# Tuning a nanobody against RimM

The target is RimM, a ribosome maturation factor from cyanobacteria (Cyanophyceae).

Target sequence: MTIRPSKTPRSKVASGTAPLVPPDGWMEIGSIVGAQGIKGEVKVYPNSDFPERFERAGERWLWGATDVEPRSIQLQKGYEIPGKGLFVVQLAGIETRSQAENLRGQMLLLPATDRPRLSPGEYHSQDLIGLPVFHGVTGVEVGTVADIFTAGHEILVVSVPNGDGKIAEAMIPFVKEIVPVVDLANRRIEILPPPGLLELYVTAKPLSGFKDLQDLQD

Starting nanobody: QVQLVESGGGLVQTGGSLRLSCAASGRTFSIFIMGWFRQAPGKEREFVSSINLFGGETFYANSVKGRFTISRDNAKNTVYLQMNSLKAEDTAVYYCAAGLLTRDGILRESNVDYWGQGTQVTVSS

This is the structural model for those sequences.
Amino acid sequence: MTIRPSKTPRSKVASGTAPLVPPDGWMEIGSIVGAQGIKGEVKVYPNSDFPERFERAGERWLWGATDVEPRSIQLQKGYEIPGKGLFVVQLAGIETRSQAENLRGQMLLLPATDRPRLSPGEYHSQDLIGLPVFHGVTGVEVGTVADIFTAGHEILVVSVPNGDGKIAEAMIPFVKEIVPVVDLANRRIEILPPPGLLELYVTAKPLSGFKDLQDLQD
Amino acid sequence: QVQLVESGGGLVQTGGSLRLSCAASGRTFSIFIMGWFRQAPGKEREFVSSINLFGGETFYANSVKGRFTISRDNAKNTVYLQMNSLKAEDTAVYYCAAGLLTRDGILRESNVDYWGQGTQVTVSS
Repeated sequence: MTIRPSKTPRSKVASGTAPLVPPDGWMEIGSIVGAQGIKGEVKVYPNSDFPERFERAGERWLWGATDVEPRSIQLQKGYEIPGKGLFVVQLAGIETRSQAENLRGQMLLLPATDRPRLSPGEYHSQDLIGLPVFHGVTGVEVGTVADIFTAGHEILVVSVPNGDGKIAEAMIPFVKEIVPVVDLANRRIEILPPPGLLELYVTAKPLSGFKDLQDLQD
Repeated sequence: QVQLVESGGGLVQTGGSLRLSCAASGRTFSIFIMGWFRQAPGKEREFVSSINLFGGETFYANSVKGRFTISRDNAKNTVYLQMNSLKAEDTAVYYCAAGLLTRDGILRESNVDYWGQGTQVTVSS
């Protein structure tokens, strides 16, 4: 089971010109930084953590400083240049180096609502945050997904109410053995925590202002 | 409740090696960050090494990096510390420790939930 980040695209590294801004309803996935070779392939500096956006054939949109609206173009194939942080893509109709160079400085766009395709057992973090979490044996609601992070593995942070009006954060490893059910249609996550795990997080003794003390020490 | 039992301590000459083991009983071992602390006579207990859930990230005190290796076997509920190139300053009581995962994955003495009883390691010249 894996979780894709809900977002925060990589910072754009423009060619030093004034930054283009994508029009409303569109998002930048990368910028064209020049030609690759003599057959019209282009180099793309990515602004997306999803490599399939530069590799999988399909529709993309070009956006340049003089455009009134994004221009549809078909991505035919692409690959990453290892160690350079760039992709090379082949765009339909772009068949010469001159044609590819004319695209320098333009953005590649997708609709802002685009979501990467998910494999079975793969989830977007934004779809999991806020879901109620239930104990898979008792059916009792134990809390809500508040956050997701990685510590060698994906971890759900589950806010667990503590009867005293306090909230504890339980760190739940996102693996099938512990999280057997993720039901987005019914907005339900079921967990099978090892016995006593939730209670340990609820009874863990925080120092008063522990976060604040650590901040003060830095 | 979790109980931690260390073994493998003893007397060894400088430059030698020892392998410590810590067997956990009780609750599921795999949900804890496991680690080792040590206390030399007259000194405060200090961090030695830790290993996150699923055998992911490992951490080492600067004084032991390159000489000590931590590992865990979740099927046997056991954590190991392989200690090589031992020095006199490694002489201490070594304690197994278990703590719940935190956001930074770091095992600190203040967030250890369970301690072992300790095993003596003595390094003689």

The site spans target strands carrying D147, F149, I155, E169, M171 and P173, loops around A151–H153 and P194–G196, and a helical stretch with L197, L200 and Y201. Numbering is sequential along each chain rather than by an antibody scheme.

All structures and outcomes here are computed, not measured. Each trial mutates the incumbent, the best nanobody so far, and is compared with it.

## Trial 1: F54V

In CDR2, F54 rests against target H153 and P173. Can valine do the same job?

Prediction: The modelled interaction gets much weaker, and no reliable pose emerges. Valine is hydrophobic too, but probably lacks the reach and flat face needed to cover those rings.

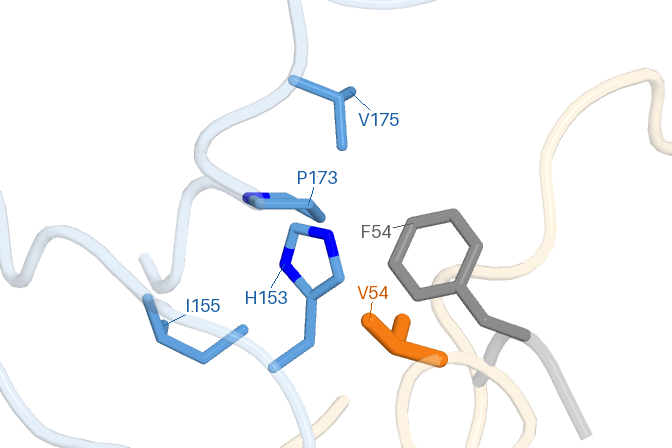
F54V near target H153, P173 and V175, with the old side chain gray, the new one orange and target residues blue. Here and below, any dashes link polar atoms that lie close in one sampled model; some don't hold up in repeat predictions, and the text doesn't count them.

## Trial 2: I31D+L100I+L101Y

I31 in CDR1 touches target P194 and L197. In CDR3, L100 meets target L200 and Y201, and L101 meets F149, I155 and M171. What happens when all three change?

Prediction: The variant falls far behind, with no dependable placement. Burying aspartate among nonpolar residues is a plausible cost, though the mutations cannot be separated.

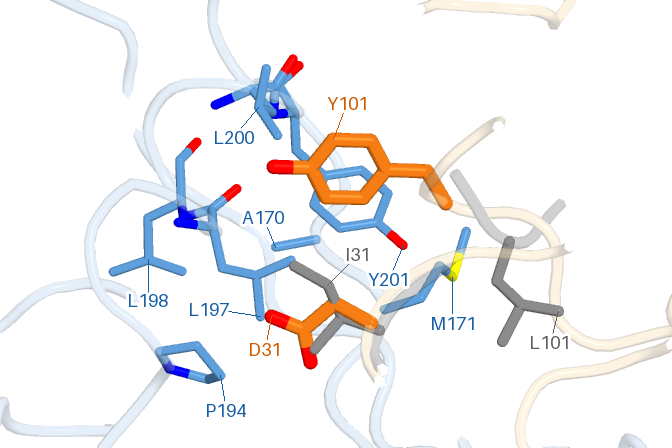
L101Y and I31D laid onto the earlier pose, near target M171, P194, L197 and Y201.

## Trial 3: L100W+R103N+R108D

L100 lies against target L200 and Y201, while its CDR3 neighbour R103 pairs with target D147 and E169 and touches V157. R108 has no lasting contact. How does a bulkier, less positive loop fare?

Prediction: Predicted affinity is far lower, and the pose is uncertain. Asparagine cannot form salt bridges, and tryptophan may crowd the helix.

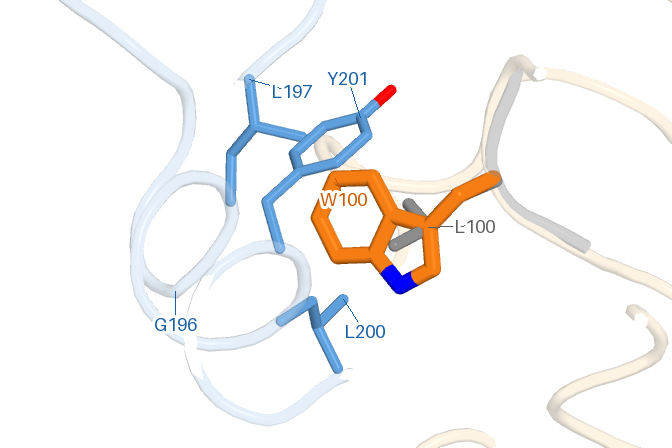
L100W laid onto the earlier pose, beside target L197, L200 and Y201.

## Trial 4: L53K+F54Y+R103L

In CDR2, L53 grazes target P173, and F54 covers H153 and P173. R103 holds the target's D147 and E169. Does this reshuffle of charge and polarity suit the site?

Prediction: It is predicted to be very harmful, leaving no credible pose. The missing salt bridges are again suspect, but the CDR2 mutations may contribute.

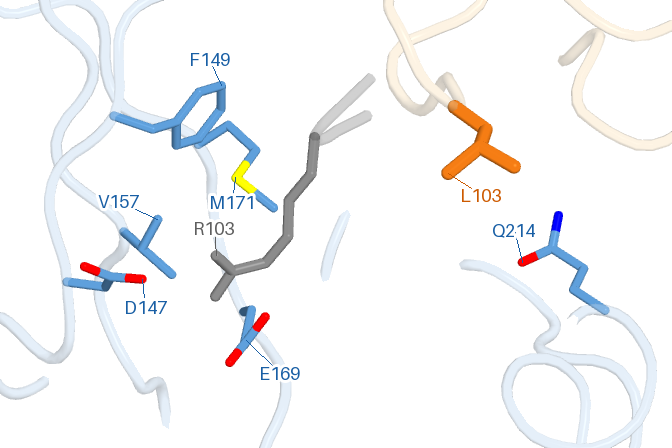
R103L laid onto the earlier pose, near target D147, V157 and E169.

## Trial 5: S30I+L100P+L101I

S30 in CDR1 makes no stable contact. L100 touches target L200 and Y201, and L101 touches F149, I155 and M171. What do two isoleucines and a proline bring?

Prediction: This design comes out ahead and becomes the incumbent, carrying all three mutations forward.

The pose shifts. I101 keeps leucine's partners, adds target P173 and hydrogen-bonds through its backbone to Y201. P100 leans on Y201, and I30 brushes target I178. Elsewhere, binder I31 reaches L200 and L53 settles onto P173. Proline may stiffen CDR3 in a useful shape, but no single mutation can take the credit.

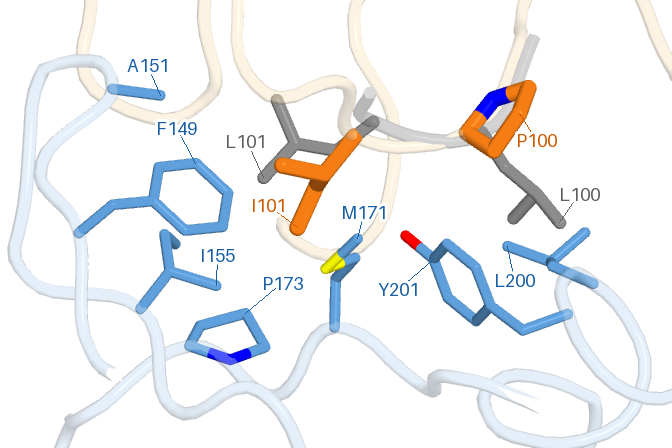
L101I and L100P among target F149, I155, M171, P173 and Y201.

## Trial 6: R103M

R103 now lies against target F149, still paired with D147 and E169. Is a long, uncharged side chain enough?

Prediction: The modelled interaction weakens sharply, and no convincing pose remains. Methionine mimics arginine's greasy stem but not its charged tip, so this lone mutation suggests that the salt bridges matter.

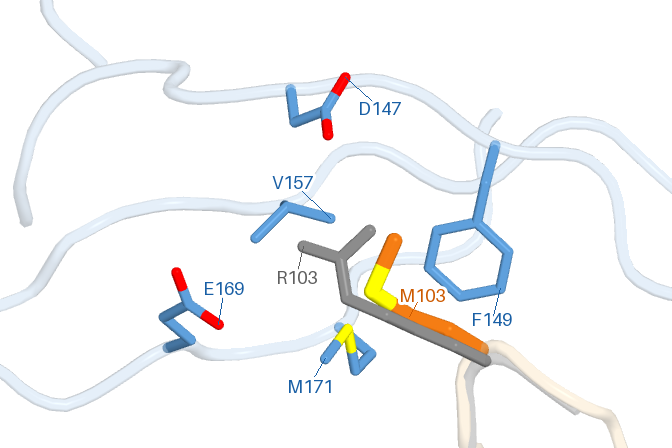
R103M beside target D147, F149 and E169.

## Trial 7: R27L

R27 in CDR1 touches target P195. Does leucine change anything?

Prediction: The swap is predicted to be harmless but no improvement, so the incumbent stays. L27 has no consistent partner, and binder I31 loses target P194. These contacts at the rim seem to count for little.

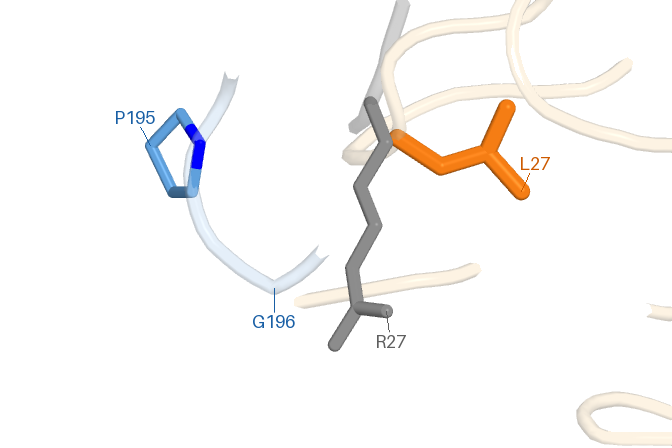
R27L near target P195 and G196.

## Trial 8: I31L+N52S+E57S

I31 nestles among target P194, L197 and L200. In CDR2, N52 and E57 skim target A151 and G152. How do an isomer and two serines perform?

Prediction: Predicted affinity is much lower. L31 retains only L197, S52 still skims the loop, and S57 hydrogen-bonds to the G152 backbone. Leucine branches farther from the backbone than isoleucine and may fit this patch poorly, although it is not tested alone.

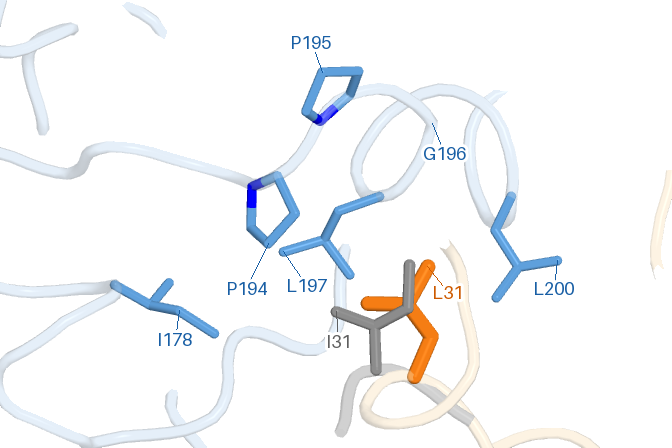
I31L near target P194, L197 and L200.

## Trial 9: F32M+N52F+I101Y

F32 in CDR1 sits on target L200, and N52 lightly meets A151 and G152. I101 contacts target F149, I155, M171 and P173. What comes of relocating the aromatic rings?

Prediction: The variant comes out behind. M32 keeps L200, F52 rests on A151, and binder E57 gains a hydrogen bond to the G152 backbone. Y101 keeps its backbone bond to Y201 but loses F149 and P173, and binder L53 also leaves P173. Poorer packing on the strands may outweigh the gains.

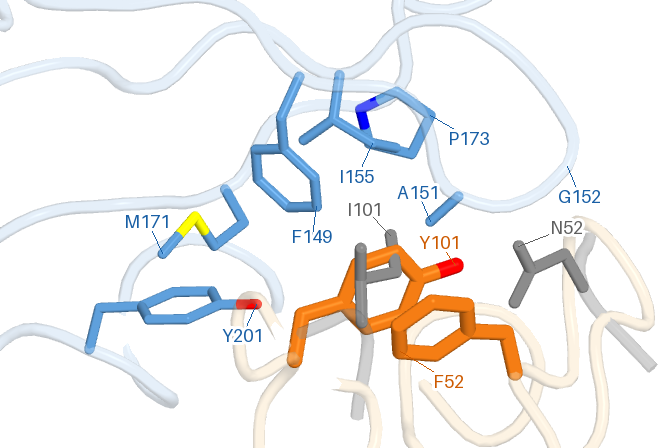
I101Y and N52F near target F149, A151, I155, M171 and P173.

## Trial 10: F54R

F54 now lies between target H153 and V175. Can arginine stand in?

Prediction: The mutation is predicted to be severely harmful, and the nanobody finds no trustworthy pose. With both a short hydrophobe and a long cation faring badly, the position appears to favor a nonpolar ring.

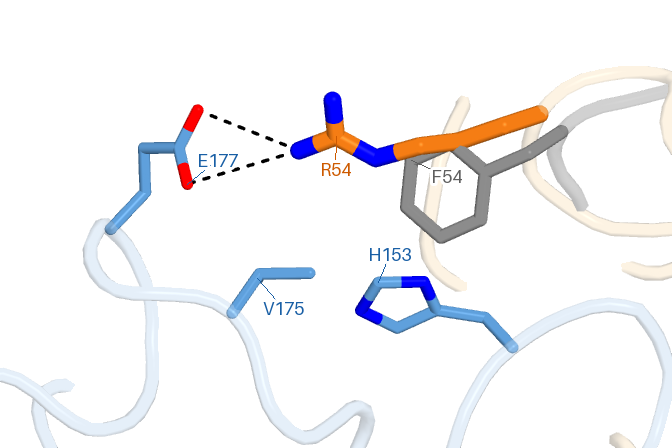
F54R near target H153, V175 and E177.

## Trial 11: R27I+L53Y+I101V

R27 touches target P195, L53 touches P173, and I101 spans F149, I155, M171 and P173. What if position 53 grows while 101 shrinks?

Prediction: The modelled interaction gets far weaker. I27 has no regular contact, and Y53 stays on P173. V101 keeps the backbone bond to Y201 but packs only against I155. An underfilled patch is a plausible cause, though tyrosine's bulk could share the blame.

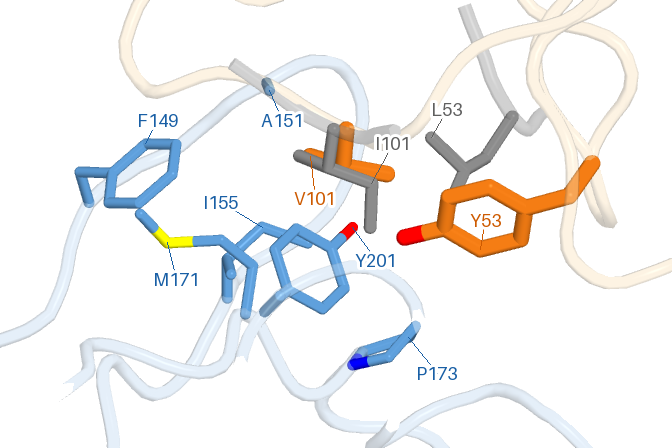
I101V and L53Y near target F149, I155, M171 and P173.

## Trial 12: G56D+E57M+I101P

In CDR2, G56 has no persistent partner and E57 grazes target A151 and G152. I101 packs on the strands and bonds through its backbone to target Y201. Is there room for a second CDR3 proline alongside these CDR2 changes?

Prediction: This design lands far behind, without a reliable pose. Proline has no backbone NH to donate and restricts the loop, while replacing glycine could strain CDR2. Either might be responsible.

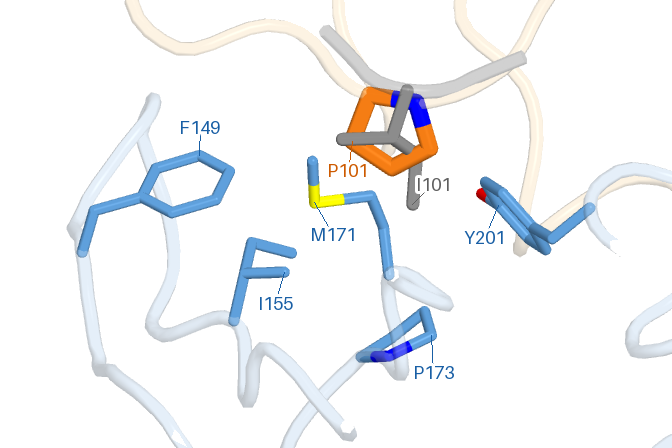
I101P near target F149, I155, M171 and Y201.

## Trial 13: N52F+E57M+I101G

N52 and E57 brush target A151 and G152, while I101 covers F149, I155, M171 and P173. Can the hydrophobic bulk move from CDR3 to CDR2?

Prediction: Predicted affinity is lower. The pose shifts, and G101 keeps only the backbone bond to Y201. F52 reaches target F149, A151 and I155, and M57 meets A151. Binder R103 presses closer against D147, while F54 loses V175. The new ring may partly fill the space isoleucine leaves, which would explain a smaller loss than in trial 11.

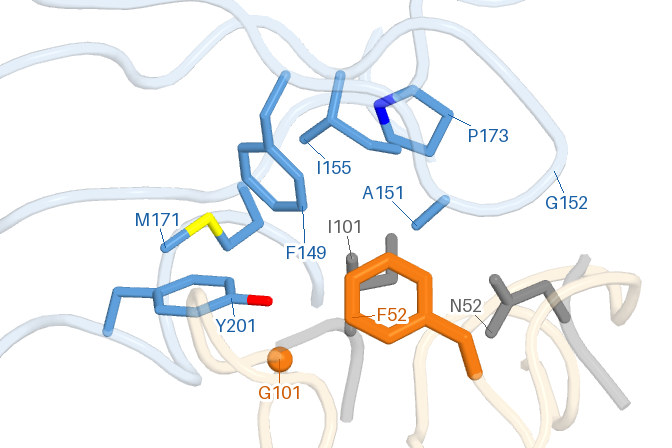
I101G and N52F near target F149, A151, I155 and Y201.

## Trial 14: N52S

N52 makes only glancing contact with target A151 and G152. What does serine do on its own?

Prediction: The modelled interaction gets stronger, and this becomes the incumbent. S52 itself still only skims the loop, but binder E57 now packs against A151 and hydrogen-bonds to the G152 backbone. Binder I31 adds target G196, while R27 leaves P195.

The smaller side chain may let CDR2 settle closer. The result also points to I31L, E57S or their combination with serine as the problem in trial 8.

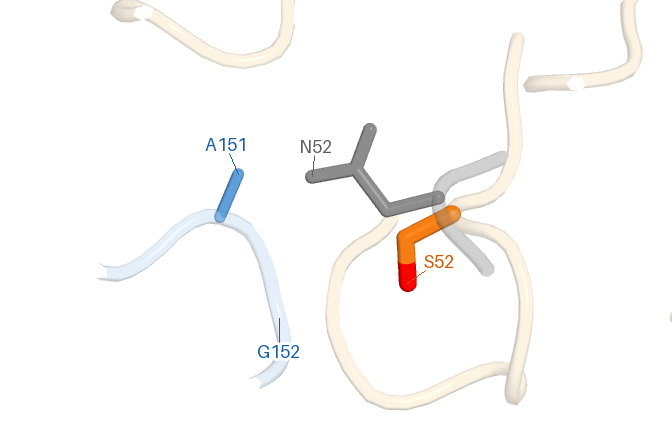
N52S beside target A151 and G152.

## Trial 15: R27I+T28R+G105S

In CDR1, R27 now has no stable partner and T28 touches target P195. G105 in CDR3 grazes target A151. How does the nanobody respond when its arginine moves along by one position?

Prediction: It comes out far behind. R28 forms a salt bridge with target E177 and touches P194, and binder I30 packs against I178. I27 stays unengaged, and S105 still grazes A151. However, binder I31 loses G196, and E57 loses its bond to G152. An exposed salt bridge may not repay those losses, but the contacts don't fully explain so large a drop.

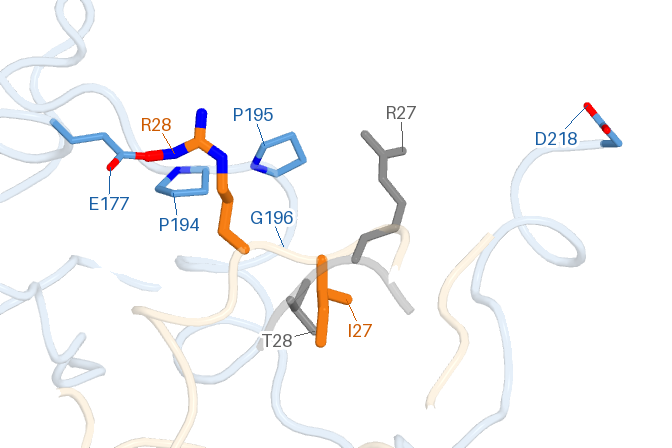
T28R and R27I near target E177, P194 and P195.

## The final design

The best design is the one from trial 14, carrying S30I+N52S+L100P+L101I. It comes out far ahead of the starting nanobody in the prediction, and its modelled interface is moderately confident.

Final sequence: QVQLVESGGGLVQTGGSLRLSCAASGRTFIIFIMGWFRQAPGKEREFVSSISLFGGETFYANSVKGRFTISRDNAKNTVYLQMNSLKAEDTAVYYCAAGPITRDGILRESNVDYWGQGTQVTVSS

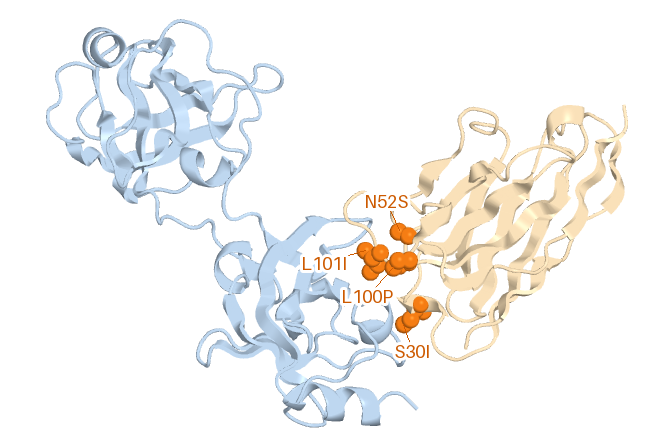
The final complex, with the target pale blue, the nanobody pale orange and side chains that differ from the start as orange spheres.

## What RimM wants from a binder

The predictions favor a hydrophobic interface with a charged anchor. The clearest evidence, from single mutations, supports binder R103 against target D147 and E169, binder F54 against H153, P173 and V175, and a small serine at 52, which seems to help binder E57 reach the G152 backbone.

Combined mutations give softer guidance. They favor isoleucine at 101 to cover target F149, I155, M171 and P173, with P100 beside Y201. They also favor isoleucine at 31 against target P194, G196, L197 and L200, supported by binder F32 on L200. Position 27 appears more forgiving.

The predictions argue against removing the charge at 103 or trading the ring at 54 for valine or arginine. More tentatively, they discourage burying an acid at 31, shrinking or enlarging 101, and adding a rim contact at the expense of existing ones.